Side-chain swaps in a nanobody against a bacterial DUF5615 domain-containing protein

The surface that this nanobody covered on its target, a bacterial DUF5615 domain-containing protein, spanned helices, strands and loops. It mixed hydrophobic side chains with acidic and basic ones, and included a loop bearing adjacent asparagines. All structures and binding changes described here were predicted by computation, not observed in experiments.

Target sequence: MNLVADESLLGAIIDRLRADGHTVRAIRDTNGGAPDTDVLTIAVNEHAVLLTQDKDFGELVFRNRLTHTGIVLIRLTGMSADDRAQLVSEVIRDHANELPTAFTVVSNNGVRIRPVTPP

Starting nanobody: QWQLVESGGGLVQAGGSLRLSCTASGFRIRFYPMGWYRQTAGNEREWVAFINIAGSTKYADSVEGRFTISRDNAKNTVYLQMNSLKPEDTAVYYCAAMDLDEFDPPPDYYWGQGTPVTVSS

Predicted complex (target, then binder):
């Protein structure tokens, strides 16, 4: 699966997703310092699901109904790096067909996948 | 279709123990917080216990120290271990899966059919 990780995303998650066989562009490695709107444009142009831990970025996209090719907002607390990576790995595996057309939140309160209705 | 089926209820003497089970079908509990609620005739359902997807638990004051919620994601099953039971614990116990929407409240609840528990003195 094509994935873009913004600068907020925990490195253990990136490492796990690459080990799972996904193609992950880490913005900190290729486009460091890019504004949120540029990161979103990169993901859309690559037909990639964007992974972020930045709640403000996620709310901006969700509230303003910005065009995207899948957003996964990760808001996990009180979990080890390995446990977070495992959970995200399972979400990507189990929902691969749904994520590119959804705004998804992965939090201690569950995994919520909101399909985006085309205009 | 999402379904939750509770089992393990029955009649027990005060001071005794029961273990309730709740098996889900149609979805994976791995991705949802789960809870137990109970209801007596003529009253609203009362929250008993909660477990989130990270394994963090919370309990109502009336049951804390006596009840333990746990989950087995591989079996798609949630448990309520009830120890030191009292007559006031007599109720119909319901399992719930919770879809807690941070962006667009209110939360949705998916309920089982309930399992009756009677604690005799």
């Amino acid at each position: 699966m094509n994935l873009v990780a913004d600068e907020s995303l925990l490195g253990a998650i990136i490492d796990r997703l690459r080990a799972d066989g996904h193609t992950v562009r880490a913005i900190r490695d290729t486009n460091g310092g890019a504004p949120d709107t540029d990161v979103l444009t990169i993901a859309v142009n690559e037909h990639a699901v964007l992974l972020t831990q930045d709640k403000d970025f996620g709310e901006l996209v969700f509230r303003n109904r910005l065009t995207h090719t899948g957003i996964v907002l990760i808001r996990l607390t009180g979990m080890s790096a390995d446990d977070r990576a495992q959970l995200v790995s399972e979400v990507i595996r189990d929902h691969a067909n749904e994520l590119p057309t959804a705004f998804t939140v992965v939090s201690n309160n569950g995994v919520r996948i909101r399909p985006v209705t085309p205009p | 279709q999402w379904q939750l089926v509770e089992s393990g209820g029955g009649l027990v003497q005060a001071g005794g123990s029961l273990r309730l089970s709740c098996t889900a079908s149609g979805f994976r509990i791995r991705f949802y917080p789960m809870g137990w609620y109970r209801q007596t005739a003529g009253n609203e359902r009362e929250w008993v216990a909660f477990i989130n997807i990270a394994g963090s638990t919370k309990y109502a004051d009336s049951v804390e120290g006596r009840f333990t919620i746990s989950r087995d994601n591989a079996k798609n099953t949630v448990y309520l271990q009830m120890n030191s039971l009292k007559p006031e614990d007599t109720a119909v116990y319901y399992c719930a899966a919770m879809d807690l929407d941070e962006f667009d409240p209110p939360p949705d609840y998916y309920w089982g059919q309930g399992t009756p528990v009677t604690v005799s003195s």

Numbering runs sequentially along each chain and follows no antibody scheme. Each round altered the baseline, the best design up to that point. Swapped residues belong to the nanobody, and the partners they touched belong to the target.

Round 1 made Leu100→Pro + Phe103→Glu in CDR3. Leu100 had rested on Asn109, while Phe103 lay against Glu59, Phe62, Leu73, Val105 and the target's own Phe103. The pair was predicted to be deleterious. No reliable pose emerged. A charge in that largely hydrophobic pocket was a plausible cause, though proline may also have distorted the loop.

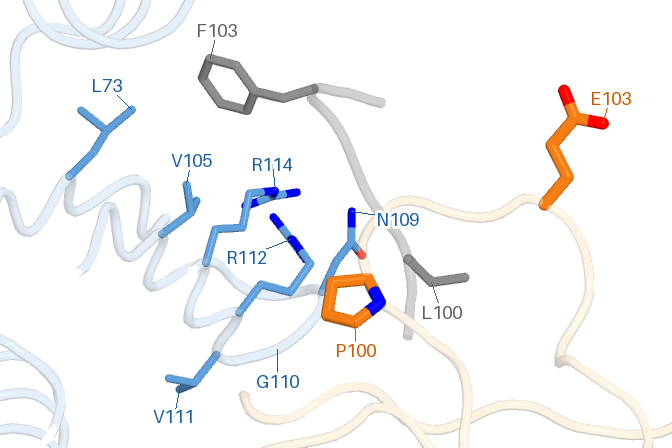
Leu100→Pro + Phe103→Glu is overlaid on the earlier pose, with old side chains gray, new ones orange and target residues, including Leu73, Val105 and Asn109, blue. Each close-up shows one of several predicted models, with close polar atoms joined by dashes; the description keeps to bonds found in a majority of the models.

Round 2 tried Arg30→Val + Leu100→Gln. Arg30, in CDR1, had touched Leu87 and formed a salt bridge with Glu90, and Leu100 had met Asn109. The predicted effect was deleterious. The nanobody could not be placed with confidence, perhaps partly because valine cannot pair with an acid.

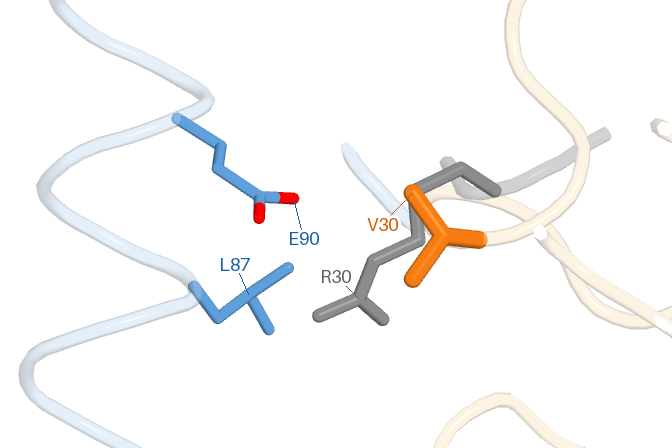
Arg30→Val is shown beside target Leu87 and Glu90.

In round 3, Leu100→Trp + Glu102→Pro replaced the leucine on Asn109 and a glutamate paired with Arg75. This was predicted to be deleterious, and the binding geometry became uncertain. Added bulk, lost charge or a constrained backbone could each have been responsible.

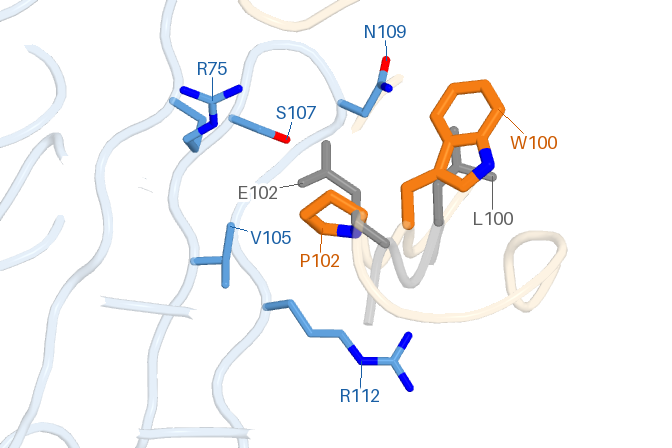
Leu100→Trp + Glu102→Pro appears with target Arg75, Ser107 and Asn109.

Round 4 changed CDR2 with Asn52→Ser + Ala54→Pro. Asn52 had grazed Asn108, and Ala54 had sat against Met79. The swaps were predicted to be deleterious and left no trustworthy pose. Those modest contacts explained little, although proline might have reshaped the loop.

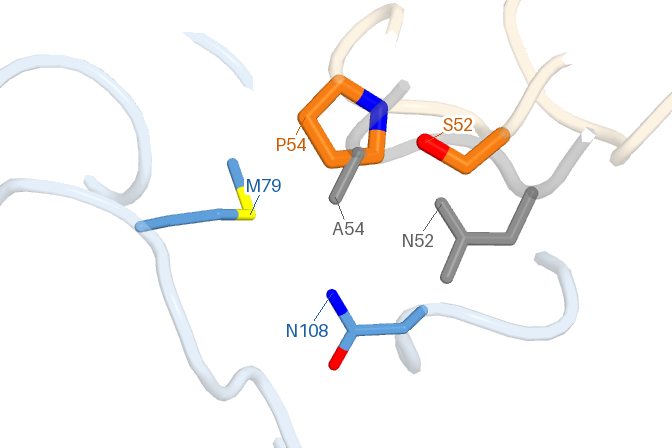
Asn52→Ser + Ala54→Pro is drawn near target Met79 and Asn108.

Round 5 combined Asp99→Ile + Leu100→Ser in CDR3, where Asp99 had only brushed Arg112 and Leu100 had leaned on Asn109. The combination was predicted to be beneficial and became the baseline. Ile99 packed against Arg112, while Ser100 lightly touched Ser107 and Asn109. The nanobody's Asp101 gained contact with Val105, its Glu102 reached Lys55, and its Asp104 paired with Arg112, though its Ile53 left Gly110. CDR3 seemed to have settled more closely, but neither swap could be credited alone.

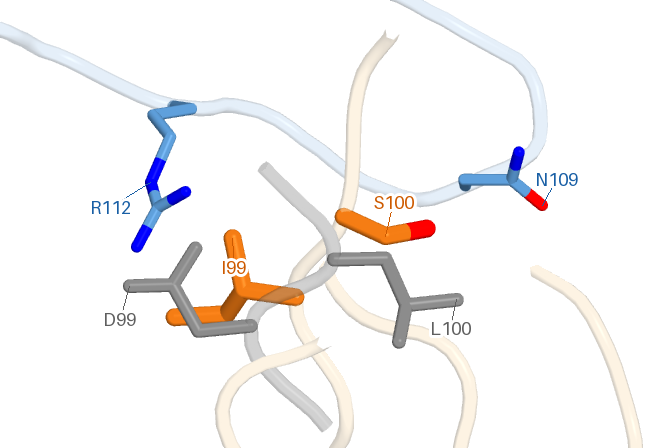
Asp99→Ile + Leu100→Ser is shown with target Asn109 and Arg112.

Round 6 tested Phe31→Tyr in CDR1. The phenylalanine had nestled among Leu87, Glu90, Val91, Asp94 and Val111, sharing a backbone hydrogen bond with Val111. Adding the hydroxyl was predicted to be deleterious. Tyr31 hydrogen-bonded to Asp94 but lost Leu87 and Glu90, and some CDR3 contacts disappeared. The new bond apparently did not repay the lost packing.

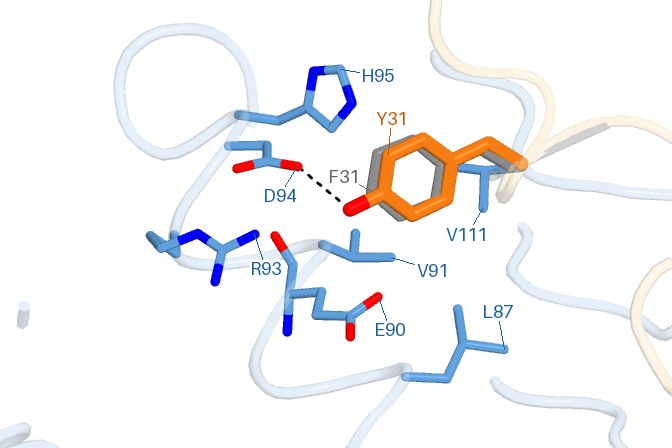
Phe31→Tyr appears among target Leu87, Glu90, Val91, Asp94 and Val111.

Round 7 introduced Glu102→Asp + Phe103→Gln. Glu102 had engaged Lys55 and Arg75, and Phe103 had filled the pocket around Phe62 and Leu73. The change was predicted to be deleterious. Asp102 found no lasting partner, and Gln103 merely skimmed Arg114. The shorter acid probably lacked reach, while the polar amide was a poor substitute for a ring.

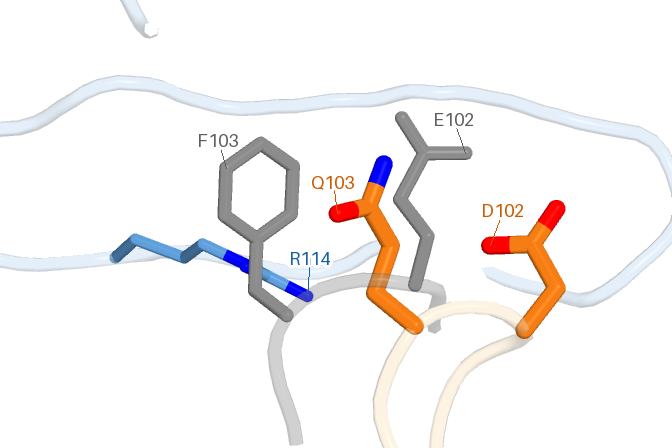
Glu102→Asp + Phe103→Gln is shown near target Arg114, with the old nanobody laid onto the new pose.

Round 8 made Ile53→Leu + Pro106→Glu. Ile53, in CDR2, had touched Asn108, whereas Pro106, in CDR3, had no consistent partner. Predicted to be strongly beneficial, both swaps entered the baseline. Leu53 lay against Leu87 and Gly110, and the nanobody's Glu102 added a salt bridge with Lys55. Leucine branches farther from the backbone than isoleucine, which may have suited this patch. Glu106 stayed free of the target, but an indirect contribution through loop shape or charge remained possible.

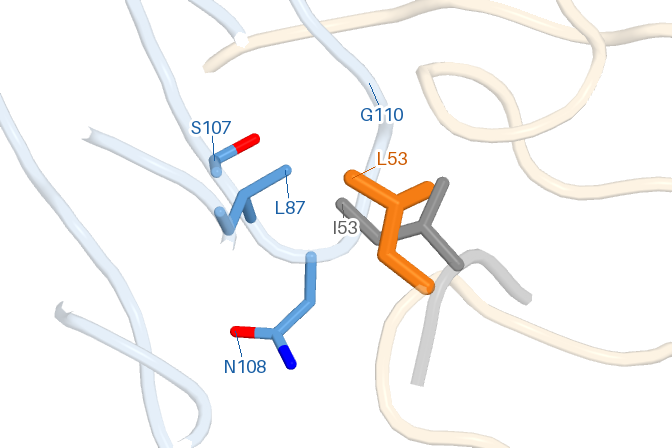
Ile53→Leu is drawn with target Leu87, Ser107, Asn108 and Gly110.

In round 9 the swaps were Arg28→Tyr + Asp101→Ala. Arg28, in CDR1, had paired with Glu90 and Asp94 despite the nearby target Arg93. Asp101 had touched Val105 and paired with Arg114. The predicted effect was strongly deleterious, with no dependable pose. Removing complementary charges from both loops was the likely reason.

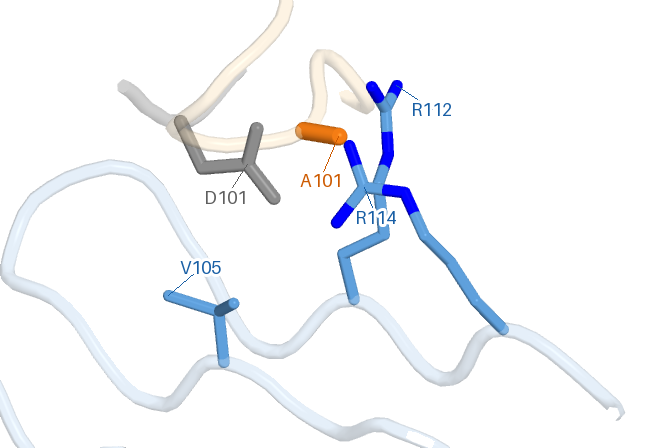
Asp101→Ala is overlaid on the earlier pose beside target Val105, Arg112 and Arg114.

Round 10 tried Arg30→Glu + Ile99→Trp. Arg30 had contacted Leu87 and Glu90, and Ile99 had lain along Gly110, Val111 and Arg112. The pair was predicted to be deleterious. Glu30 put a negative charge beside Glu90, and Trp99 kept only Arg112. Repulsion and poorer packing probably outweighed the bonds that the nanobody's Asp101 and Asp104 gained with Arg112.

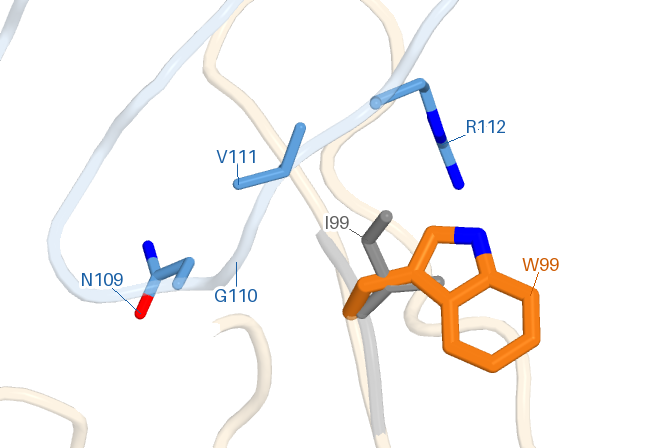
Ile99→Trp appears alongside target Asn109, Gly110, Val111 and Arg112.

Round 11 tested Phe103→Tyr, at the ring seated against Glu59, Phe62, Arg63, Leu73, Val105 and target Phe103. It was predicted to be neutral, so the baseline stood. Tyr103 retained most of that packing and hydrogen-bonded to the backbone of Glu59, while the nanobody's Glu102 lost its salt bridge with Lys55. Gains and losses may have cancelled.

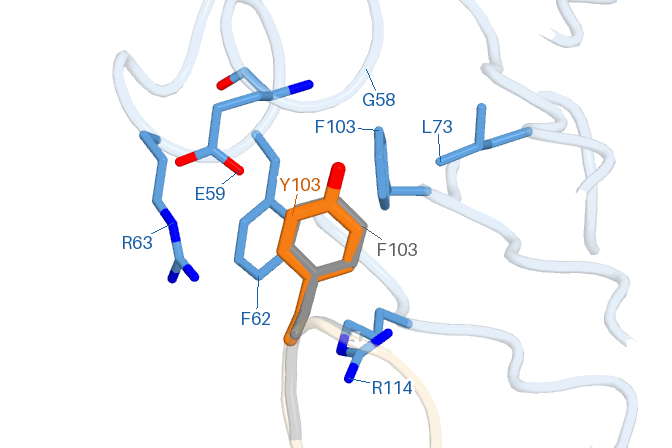
Phe103→Tyr is shown among target Glu59, Phe62, Arg63, Leu73 and Phe103.

Round 12 combined Ala54→Trp + Asp101→Gln. Ala54 had touched Met79, and Asp101 had engaged Val105 and Arg114. This was predicted to be strongly deleterious, and no convincing complex formed. Glutamine cannot make aspartate's salt bridge, a likely cost, although the large tryptophan could also have interfered.

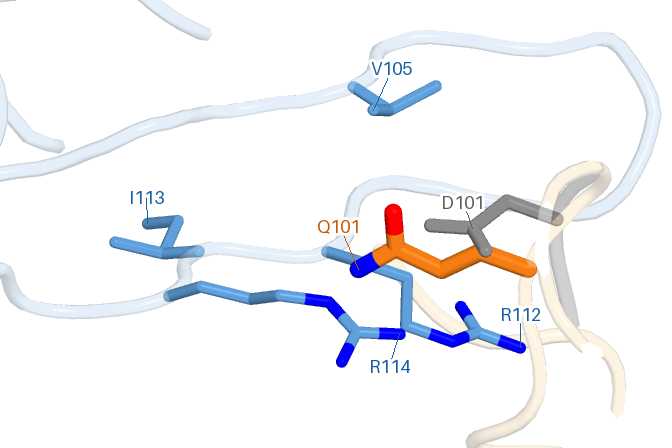
Asp101→Gln is drawn near target Val105, Arg112 and Arg114.

Round 13 made Phe31→Arg + Ser100→Asn. Phe31 had occupied the patch around Leu87, Val91 and Val111, and Ser100 by then shared a backbone hydrogen bond with Asn109. The swaps were predicted to be strongly deleterious. The pose was unresolved, but placing a charge against those hydrophobic residues was probably costly, and asparagine may have crowded CDR3.

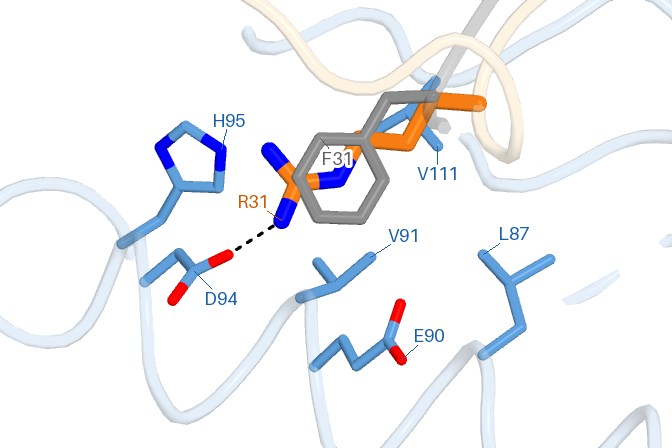
Phe31→Arg appears with target Leu87, Glu90, Val91, Asp94 and Val111.

In round 14, Pro33→Tyr + Leu53→Met changed a CDR1 proline on Asn109 and the leucine on Leu87 and Gly110. The predicted result was deleterious. Both new residues kept those partners, and Met53 added Val111. Other contacts formed too, although the nanobody's Glu102 lost its salt bridge with Lys55. The contacts did not clearly explain the decline.

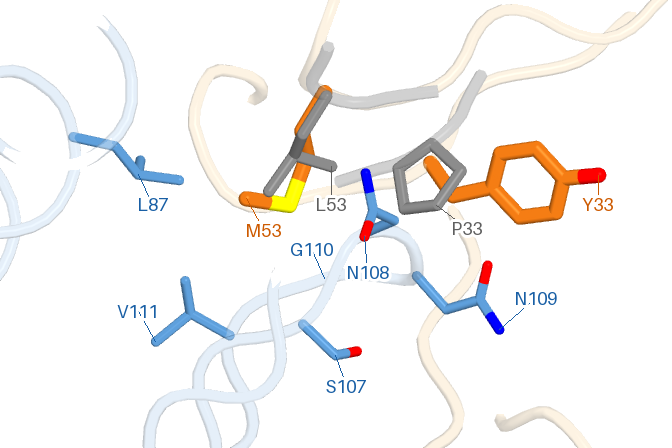
Pro33→Tyr + Leu53→Met is shown beside target Leu87, Asn109, Gly110 and Val111.

Round 15 introduced Phe31→His + Asp104→Trp. Phe31 had covered the patch around Leu87 and Val91, and Asp104, in CDR3, had paired with Arg112. Together they were predicted to be strongly deleterious, leaving the nanobody's placement uncertain. A smaller, more polar ring and the removal of an acid could both have contributed.

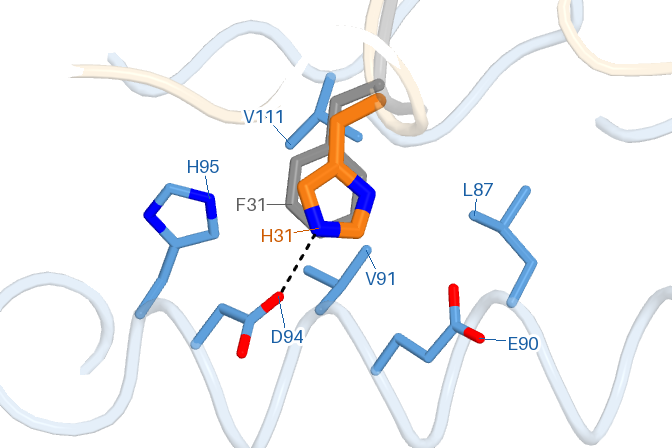
Phe31→His is drawn among target Leu87, Val91, Asp94, His95 and Val111.

Round 16 tried Ala54→Tyr + Phe103→Tyr, at the residues facing Met79 and the Phe62 pocket respectively. The pair was predicted to be neutral and was not kept. Tyr54 still touched Met79, and Tyr103 again bonded to the Glu59 backbone. Since Tyr103 alone had been neutral, position 54 apparently had room for a ring but gained little from it.

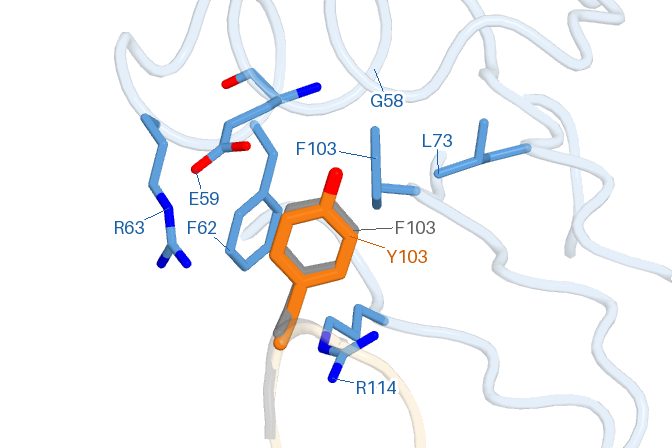
Phe103→Tyr appears with target Glu59, Phe62, Arg63 and Leu73.

Round 17 tested Pro33→Lys, at the CDR1 residue resting on Asn109. It was predicted to be strongly beneficial and joined the baseline. Lys33 still touched Asn109 and made no salt bridge. However, the nanobody's Asn52 and Leu53 now packed against Asn108, with Leu53 adding a backbone hydrogen bond to it. Lysine may have helped CDR2 settle onto this target loop. Simply removing proline might not have sufficed, since Tyr33 had fared poorly, albeit alongside Met53.

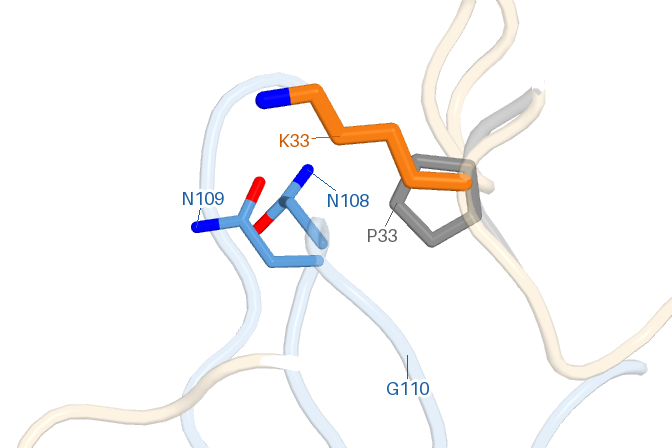
Pro33→Lys is shown beside target Asn108, Asn109 and Gly110.

The best design overall carried Pro33→Lys + Ile53→Leu + Asp99→Ile + Leu100→Ser + Pro106→Glu, and was predicted to bind far better than the starting nanobody.

Final nanobody: QWQLVESGGGLVQAGGSLRLSCTASGFRIRFYKMGWYRQTAGNEREWVAFINLAGSTKYADSVEGRFTISRDNAKNTVYLQMNSLKPEDTAVYYCAAMISDEFDPEPDYYWGQGTPVTVSS

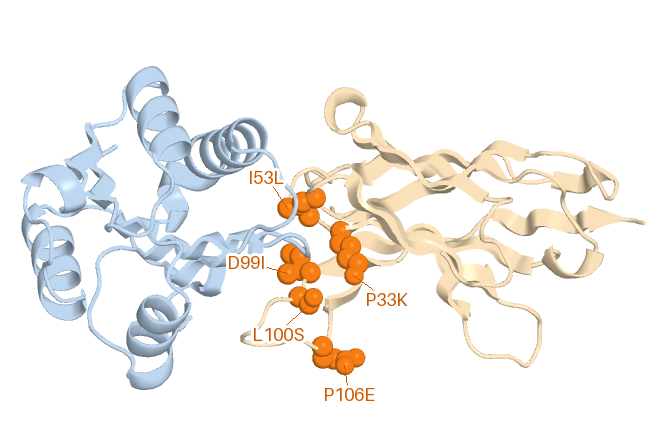
The whole final complex shows the target in pale blue and the nanobody in pale orange, with side chains that differ from the start as orange spheres.

The predictions favored a binder with aromatic anchors flanked by complementary charges. Nanobody position 31 did best with phenylalanine against target Leu87, Val91 and Val111, where even tyrosine was worse. Position 103 accepted phenylalanine or tyrosine in the pocket around target Phe62 and Leu73. Arginines at nanobody positions 28 and 30 faced the target's acidic helix, while the nanobody's Asp101, Glu102 and Asp104 met target Lys55, Arg75, Arg112 and Arg114. Along the target stretch from Asn108 to Arg112, the favored nanobody residues were Lys33, Leu53, Ile99 and a small Ser100, of which only Lys33 was tested alone.

The predictions disfavored polar or charged replacements for the aromatic anchors, removal or reversal of the paired charges, and prolines introduced at contacting positions in CDR2 and CDR3. Most of that evidence came from paired swaps, so it supported the overall pattern more firmly than any single residue's share.